# Substitutions in an antibody Fv designed against a 2Fe-2S protein

The target was a 2Fe-2S iron-sulfur cluster-binding protein from Microbacteriaceae.

Target sequence: MTRIVYVLPDGAERLVEASDGESLMRAALQNDISEIVGECGGEMSCGTCHVYIDDAPDGIDPQSRDERELLDMVDSARPSSRLACQIAVRPELAGLCVRIADAQ

Starting Fv, numbered sequentially along each chain: VH: EVQLVQSGAEVKKPGESLKISCKGSGYTSTIRRIGWVRQMPGKGLEWMGIIFLSDSDTRYSPSFQGQVTISADKSITTAYLQWSSLKASDTAMYYCARKRPLIGLDYWGQGTLVTVSS VL: DIVMTQTPLSSPVTLGQPASISCRSSQSLNLGKTPLPPSWLQQRPGQPPRLLIYDLSNRASGVPDRFSGSGAGTDFTLKISRVEAEDVGVYYCMQSRYYPPTFGGGTKVEIK

Here is the predicted structure of the unmutated complex.
């Protein structure tokens, strides 16, 4: 189990004990954090699992070309933007702060 | 060791503007969120809002929305609290603090006393 | 907003005796799967607040082991097992589980 902190759009914080290997999107949804929508079920076709990762450790899953292209179409995207479905929970992510992007 | 150093005490008149600062030093890569807390004379602590230094994303307490501006300059690890028009009721001690996931407000500035009087 | 109610408002204590401070939240802080218990702060006279306890019972760096935290649901307690002169000050609980973060009203610990 790896401890992940989600910051909701309003600023509230949620501590999650996440299973290693599951995505950041699935960990949030399994812990009733519905502010991550995940409309496409993690198939990277809709951009609804948009988060900001401001302090990504070196071992975090890299951003693919498909992820970059999808995020380029999102008005609120920033250099720290990621799709939560594309990042697997790993022990190296302990204490990671995942800021959920506001739904647009 | 992380330190937060605030700008010095201020004596102002109603209607004047003011910008106070909170500068981080030490392990500044760990200073990612800075919160502001008001303490009116003889009173408890009040949450004002918080800023993420990486992108200046800001969250205000509803009580302070539109009353103050929180901003930052990440290149010097500094957050700011600003009033466009001070009121006598703004007389208070203002603290900044680093907010950490899981841990909370673990390092506090020394405070900036703001006095607003005619 | 979540109301954090502290009792007592003032706790005069003989040196070497225990002190106990209660904090009650208006909603459970362990609702659902993502509990976030309150933290505890100490403000000595003329000083900024300092973190004492986080994550229910973890002492912050440099905090003596005479300080302990406990609680569940809506009821949380800070205990000082043996009050020393340096423990004089005001103690606050703080929650971040719900927005906005809120503080308790404070409990003044003083030597009688």
């Amino acid at each position: 189990m790896t401890r992940i902190v989600y910051v909701l759009p309003d600023g509230a914080e949620r501590l999650v004990e996440a299973s290693d290997g599951e995505s950041l999107m699935r960990a949030a949804l399994q812990n009733d954090i519905s502010e991550i929508v995940g409309e496409c079920g993690g198939e990277m076709s809709c951009g609804t699992c948009h988060v900001y990762i401001d302090d990504a450790p070196d071992g975090i899953d890299p951003q693919s070309r498909d992820e970059r292209e999808l995020l380029d179409m999102v008005d609120s995207a920033r250099p720290s933007s990621r799709l939560a479905c594309q990042i697997a929970v790993r022990p190296e992510l302990a204490g990671l702060c995942v800021r959920i992007a506001d739904a647009q | 060791e992380v330190q937060l150093v605030q700008s010095g005490a201020e004596v102002k008149k109603p209607g004047e503007s003011l910008k106070i600062s909170c500068k981080g030093s030490g392990y500044t890569s760990t200073i990612r969120r800075i919160g502001w807390v008001r303490q009116m004379p003889g009173k408890g602590l009040e949450w004002m809002g918080i800023i993420f230094l990486s992108d200046s994303d800001t969250r205000y307490s509803p009580s302070f929305q539109g009353q103050v501006t929180i901003s930052a300059d990440k290149s010097i690890t500094t957050a700011y609290l600003q009033w466009s028009s001070l009121k006598a009721s703004d007389t208070a001690m203002y603290y900044c603090a680093r907010k950490r996931p899981l841990i909370g407000l673990d390092y506090w500035g020394q405070g900036t006393l703001v006095t607003v009087s005619s | 907003d979540i109301v954090m109610t502290q009792t007592p408002l003032s706790s005069p204590v003989t040196l070497g005796q225990p002190a106990s401070i209660s904090c009650r939240s208006s909603q459970s802080l362990n609702l659902g799967k993502t509990p976030l218990p309150p933290s505890w702060l100490q403000q000595r006279p003329g000083q900024p607040p300092r973190l004492l306890i986080y994550d229910l019972s973890n002492r912050a760096s440099g905090v003596p082991d005479r300080f302990s935290g406990s609680g569940a649901g809506t009821d949380f307690t800070l205990k000082i097992s043996r009050v020393e002169a340096e423990d004089v000050g005001v103690y606050y609980c703080m929650q971040s589980r719900y927005y906005p973060p809120t503080f308790g009203g404070g409990t003044k610990v003083e030597i009688k």

All structures and outcomes here came from computational prediction, and none was measured in an experiment.

Step 1. VH F52Y was predicted to boost binding and became the parent sequence. This CDR-H2 ring lay against target Arg99 both before and after, while the salt bridge from VH Arg33 moved from target Glu13 to target Asp55. A hydroxyl may suit these charged surroundings, although Tyr52 showed no new hydrogen bond to the target.

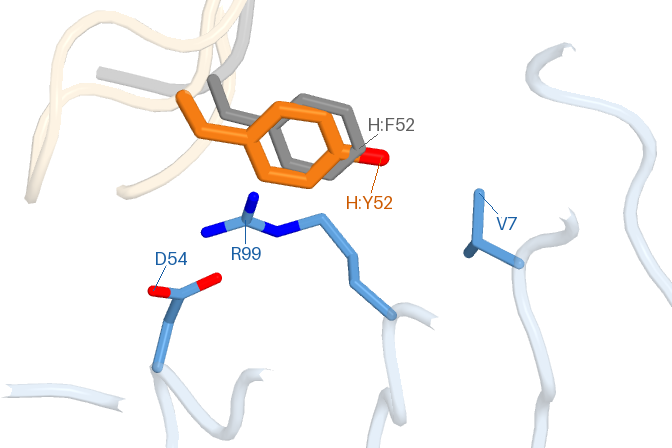
VH F52Y, with the old side chain in gray, the new one in orange, and target Val7, Asp54 and Arg99 in blue. The close-ups each come from a single predicted structure, whose polar contacts are dashed; a bond that most other predictions lack is treated as absent in the text.

Step 2. Together, VL P35S/L36I/S96T boosted predicted binding, and all three were carried forward. In CDR-L1, position 35 still only grazed target Leu15, and Ile36 rested against target Glu13 as leucine had. In CDR-L3, Thr96 kept the main-chain hydrogen bond with Glu13 and added another hydrogen bond and packing there. A closer hold on this glutamate is a plausible cause, but the step did not separate the substitutions.

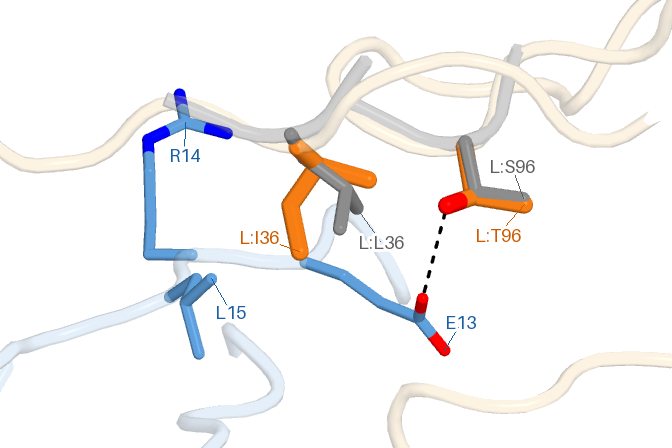
VL S96T and L36I beside target Glu13, Arg14 and Leu15.

Step 3. VH R33N was predicted to diminish binding sharply and was dropped. Arg33 in CDR-H1 had formed a salt bridge with target Asp55, whereas the shorter, neutral asparagine made no lasting contact. VH Arg32 picked up a bridge to the same aspartate without rescuing the design, suggesting that the placement of the positive charge mattered.

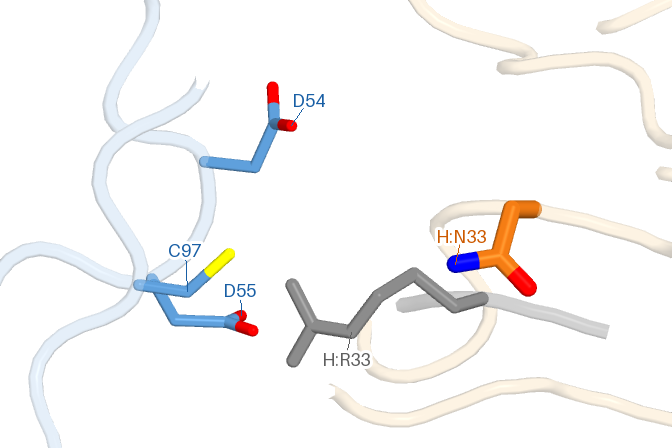
VH R33N with target Asp54, Asp55 and Cys97.

Step 4. The reversion VH Y52F diminished predicted binding, so tyrosine stayed. Either ring packed against target Arg99. Elsewhere, VH Arg33 gained contact with target Cys97, and VH Leu102 lost contact with target Leu15. Because Arg33 kept its bridge to target Asp55, the change of partner in step 1 was probably not the whole reason for tyrosine's advantage.

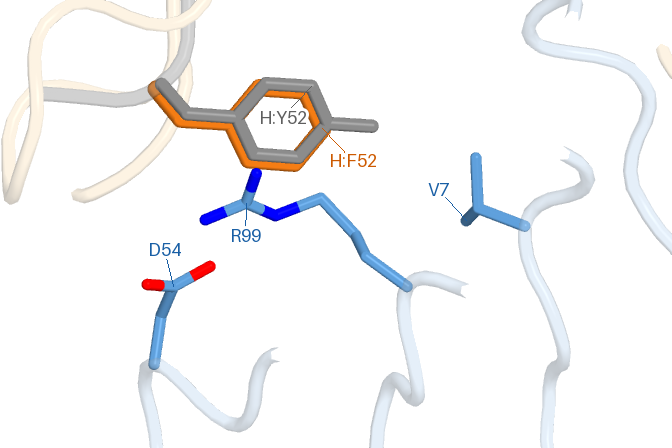
VH Y52F with target Val7, Asp54 and Arg99.

Step 5. VL R97Y was predicted to boost binding and entered the parent sequence. Arg97 in CDR-L3 had placed a positive charge close to target Arg14. Tyrosine preserved the packing and backbone hydrogen bond there, and probably relieved the repulsion. In CDR-L1, Thr34 gained a main-chain hydrogen bond with target Leu15 and Ile36 reached target Val5, while Lys33 let go of target Gln30 and Asn31.

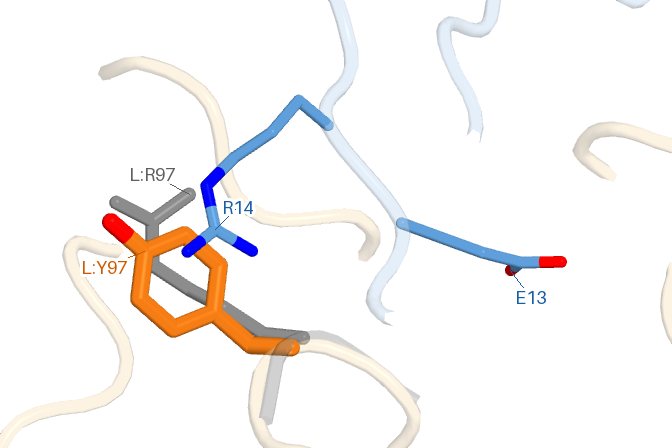
VL R97Y beside target Glu13 and Arg14.

Step 6. With VH K99W, predicted binding diminished, and lysine was retained. The substitution exchanged a CDR-H3 salt bridge to target Glu13 for a hydrogen bond and packing. Other contacts shifted too, with VL Ile36 leaving target Val5 for Arg14 and Leu15. The glutamate seemed better served by an opposite charge than by a bulky neutral ring.

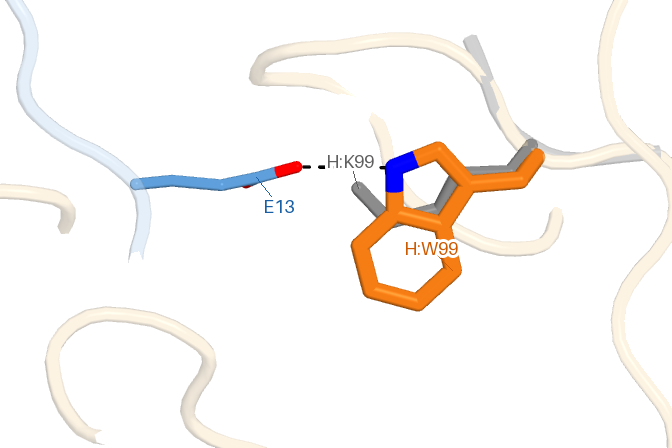
VH K99W beside target Glu13.

Step 7. VL T34S was predicted to diminish binding and was not kept. Serine still touched target Arg14, but the main-chain hydrogen bond with target Leu15 passed to VL Ser35. Packing was also lost between VL Ile36 and target Val5, VH Leu102 and target Arg3, and VH Ser54 and target Asp54. Threonine's branched side chain may have helped hold CDR-L1 in position.

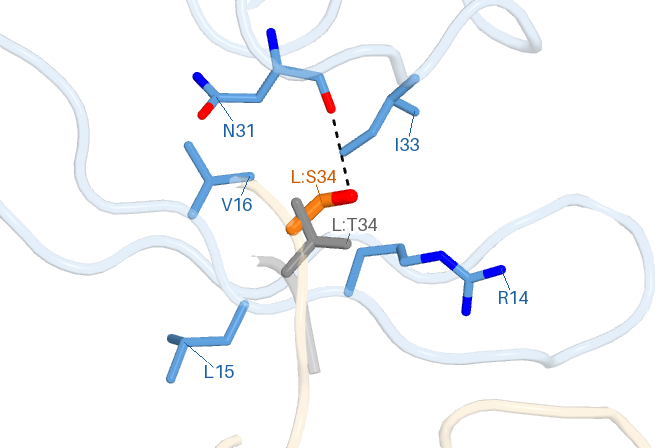
VL T34S with target Arg14, Leu15 and Asn31.

Step 8. Enlarging the ring through VL Y97W diminished predicted binding, leaving the parent sequence unchanged. Tryptophan made the same backbone hydrogen bond and packing with target Arg14, so the local contacts did not explain the result. VH Leu102 lost target Arg3 and VL Ile36 lost target Val5, perhaps because the extra bulk shifted the fit.

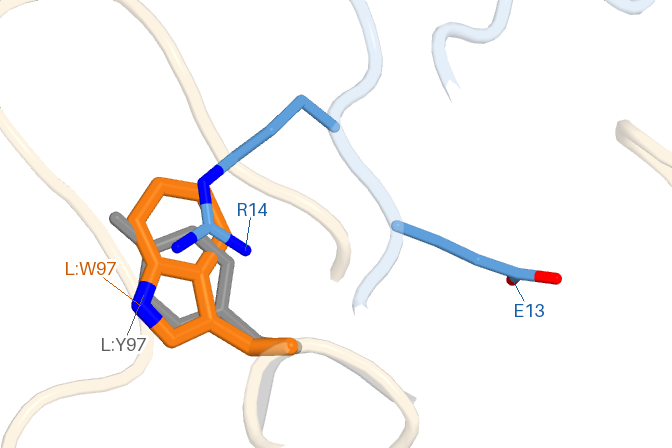
VL Y97W beside target Glu13 and Arg14.

Step 9. VH Y52F, now in a parent sequence carrying VL Tyr97, was predicted to diminish binding greatly and was again discarded. Packing against target Arg99 persisted. CDR-L1 gained contacts with target Asn31, while VH Leu102 parted from target Arg3 and VL Ile36 from target Val5. The hydroxyl was favored once more, though no direct contact revealed why.

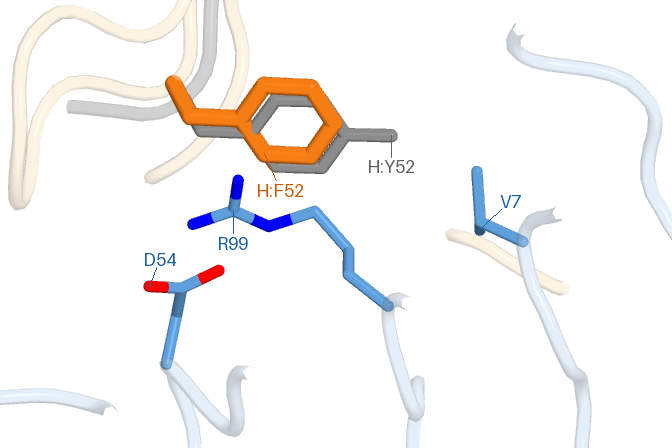
VH Y52F near target Val7, Asp54 and Arg99.

Step 10. Reverting VL T96S on its own diminished predicted binding, and threonine remained. Serine kept both hydrogen bonds and the packing with target Glu13, although VL Ile36 lost target Val5. This isolated a benefit from one substitution in step 2, and suggested that it came from the shape given by threonine's methyl group more than from hydrogen bonding.

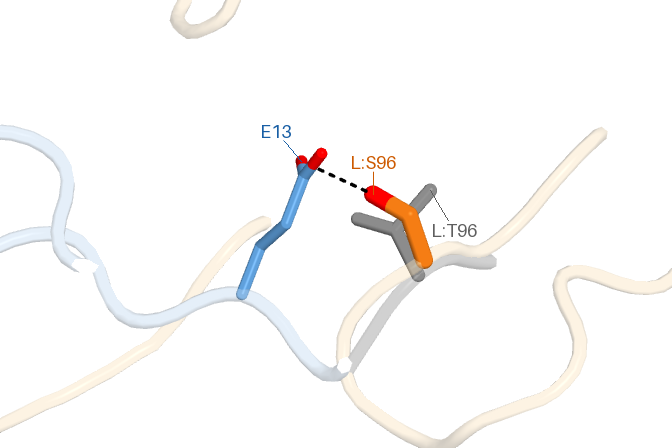
VL T96S beside target Glu13.

Step 11. VH R32A/P101L with VL Y99S was predicted to diminish binding, and none was adopted. VH Ala32 gave up arginine's hydrogen bond to the target Asp54 backbone and its packing against target Asp55. VH Leu101 covered target Val5 and Cys97 as proline had. VL Ser99 stayed against target Asp10, Gly11 and Ala12 and added a hydrogen bond to the Asp10 backbone, while VL Thr34 lost its bond to target Leu15. The decline could not be assigned to any one substitution.

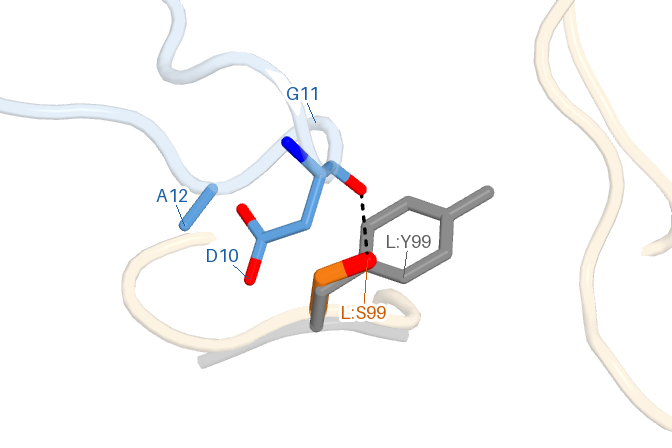
VL Y99S with target Asp10, Gly11 and Ala12.

Step 12. Combining VH S54K/L102Y with VL T34Q diminished predicted binding substantially, so the parent sequence stood. VH Lys54 lost serine's hydrogen bond to target Asp54 and formed no salt bridge in return. VH Tyr102 held target Val5 and Leu15 but lost Arg3. VL Gln34 hydrogen-bonded to target Arg14 and the target Asp32 backbone, while the main-chain bond with Leu15 again moved to VL Ser35. The new polar contacts apparently fell short of offsetting the losses, though each substitution's share was unknown.

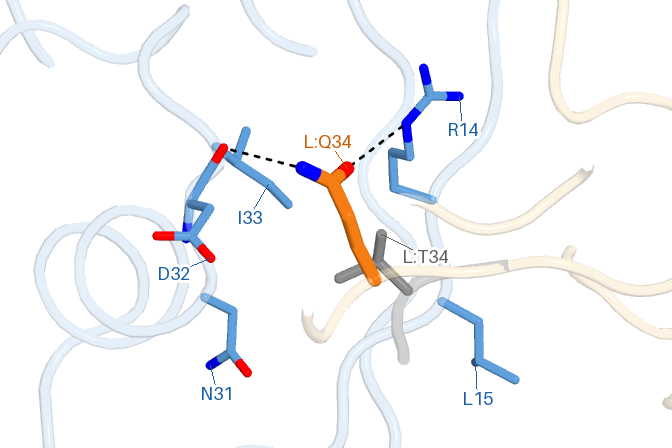
VL T34Q with target Arg14, Leu15 and Asp32.

Step 13. VH R33K/D57G with VL Y98F was predicted to diminish binding severely and was set aside. The variant could not be placed reliably on the target, so its contacts were unknown. In the parent sequence, VH Arg33 had paired with target Asp55 and VH Asp57 with target Arg78 and Arg99, whereas VL Tyr98 only brushed target Ala12. Disruption of those salt bridges was a plausible but unconfirmed cause.

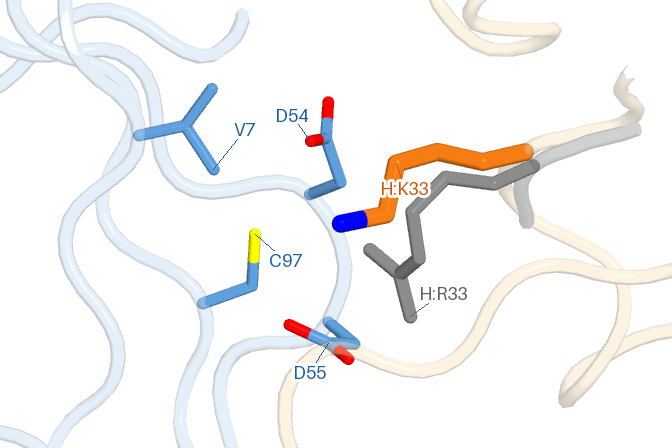
VH R33K laid onto the pose of the parent sequence, with target Val7, Asp54, Asp55 and Cys97.

Step 14. The triple reversion VH Y52F with VL T96S/Y97R strongly diminished predicted binding and was rejected. VL Arg97 brought back the like charge beside target Arg14, and VL Ser96 kept its hydrogen bonds to target Glu13 but lost the packing. VH Phe52 still met target Arg99, while VH Arg33 swung from target Asp55 back to Glu13. The result agreed with the single substitutions at these positions.

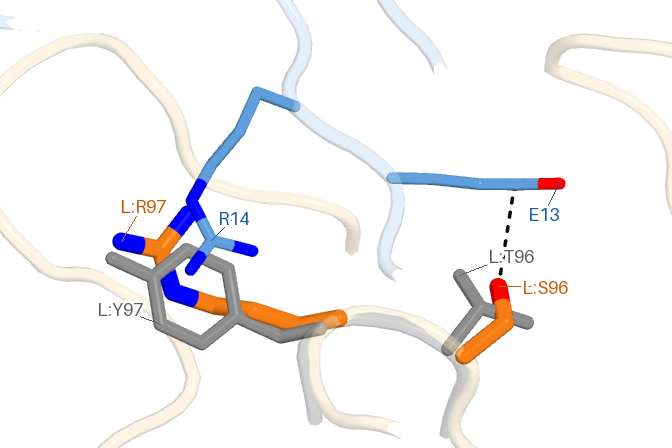
VL Y97R and T96S beside target Glu13 and Arg14.

Step 15. VL Y97D was predicted to diminish binding, and tyrosine was kept. Aspartate retained the backbone hydrogen bond to target Arg14 but lost the packing and, despite its opposite charge, formed no salt bridge. Taken with arginine and tryptophan, this suggested a preference for a neutral ring of moderate size lying against Arg14.

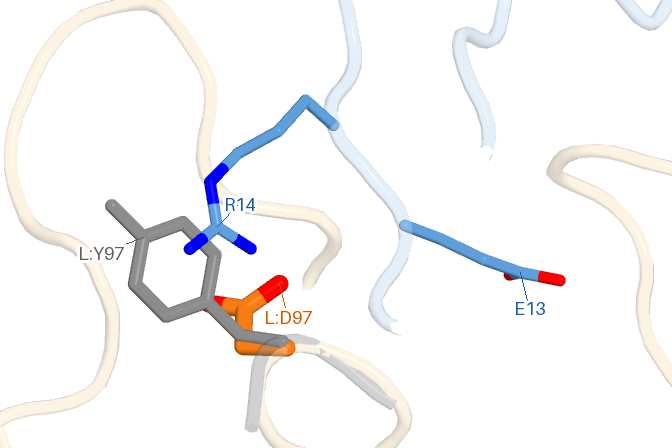
VL Y97D beside target Glu13 and Arg14.

The best design was the one reached in step 5. Its substitutions, VH F52Y and VL P35S/L36I/S96T/R97Y, were together predicted to boost binding greatly over the start, and its interface was modelled with confidence.

Final Fv: VH: EVQLVQSGAEVKKPGESLKISCKGSGYTSTIRRIGWVRQMPGKGLEWMGIIYLSDSDTRYSPSFQGQVTISADKSITTAYLQWSSLKASDTAMYYCARKRPLIGLDYWGQGTLVTVSS VL: DIVMTQTPLSSPVTLGQPASISCRSSQSLNLGKTSIPPSWLQQRPGQPPRLLIYDLSNRASGVPDRFSGSGAGTDFTLKISRVEAEDVGVYYCMQTYYYPPTFGGGTKVEIK

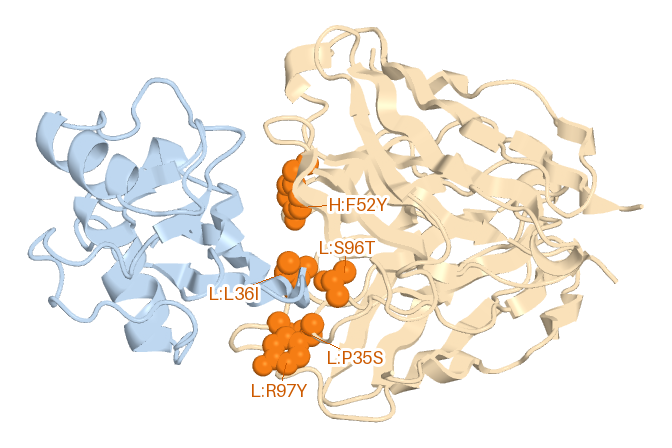
The whole final complex, with the target in pale blue, the Fv in pale orange and the side chains that differ from the start as orange spheres.

Along the target strand from Glu13 to Leu15, the predictions favored backbone hydrogen bonds supported by closely fitting side chains: threonine at VL 34 and 96, and tyrosine at VL 97. They also favored positive residues facing target acids, with VH Lys99 at Glu13 and VH Arg33 at Asp55, and consistently preferred tyrosine to phenylalanine at VH 52 against target Arg99.

Other parts of the modelled interface were never tested singly. Acidic VH Asp55 and Asp57 paired with target Arg78 and Arg99, and VL Asp55 with target Arg3. Nonpolar VH Pro101, VH Leu102 and VL Ile36 gathered around target Val5, and VL Tyr99 covered target Asp10 to Ala12.

The predictions disfavored neutral replacements at VH 33 and 99, a charge of either sign or a larger ring at VL 97, and trimming either threonine to serine, even where the direct contacts appeared to survive.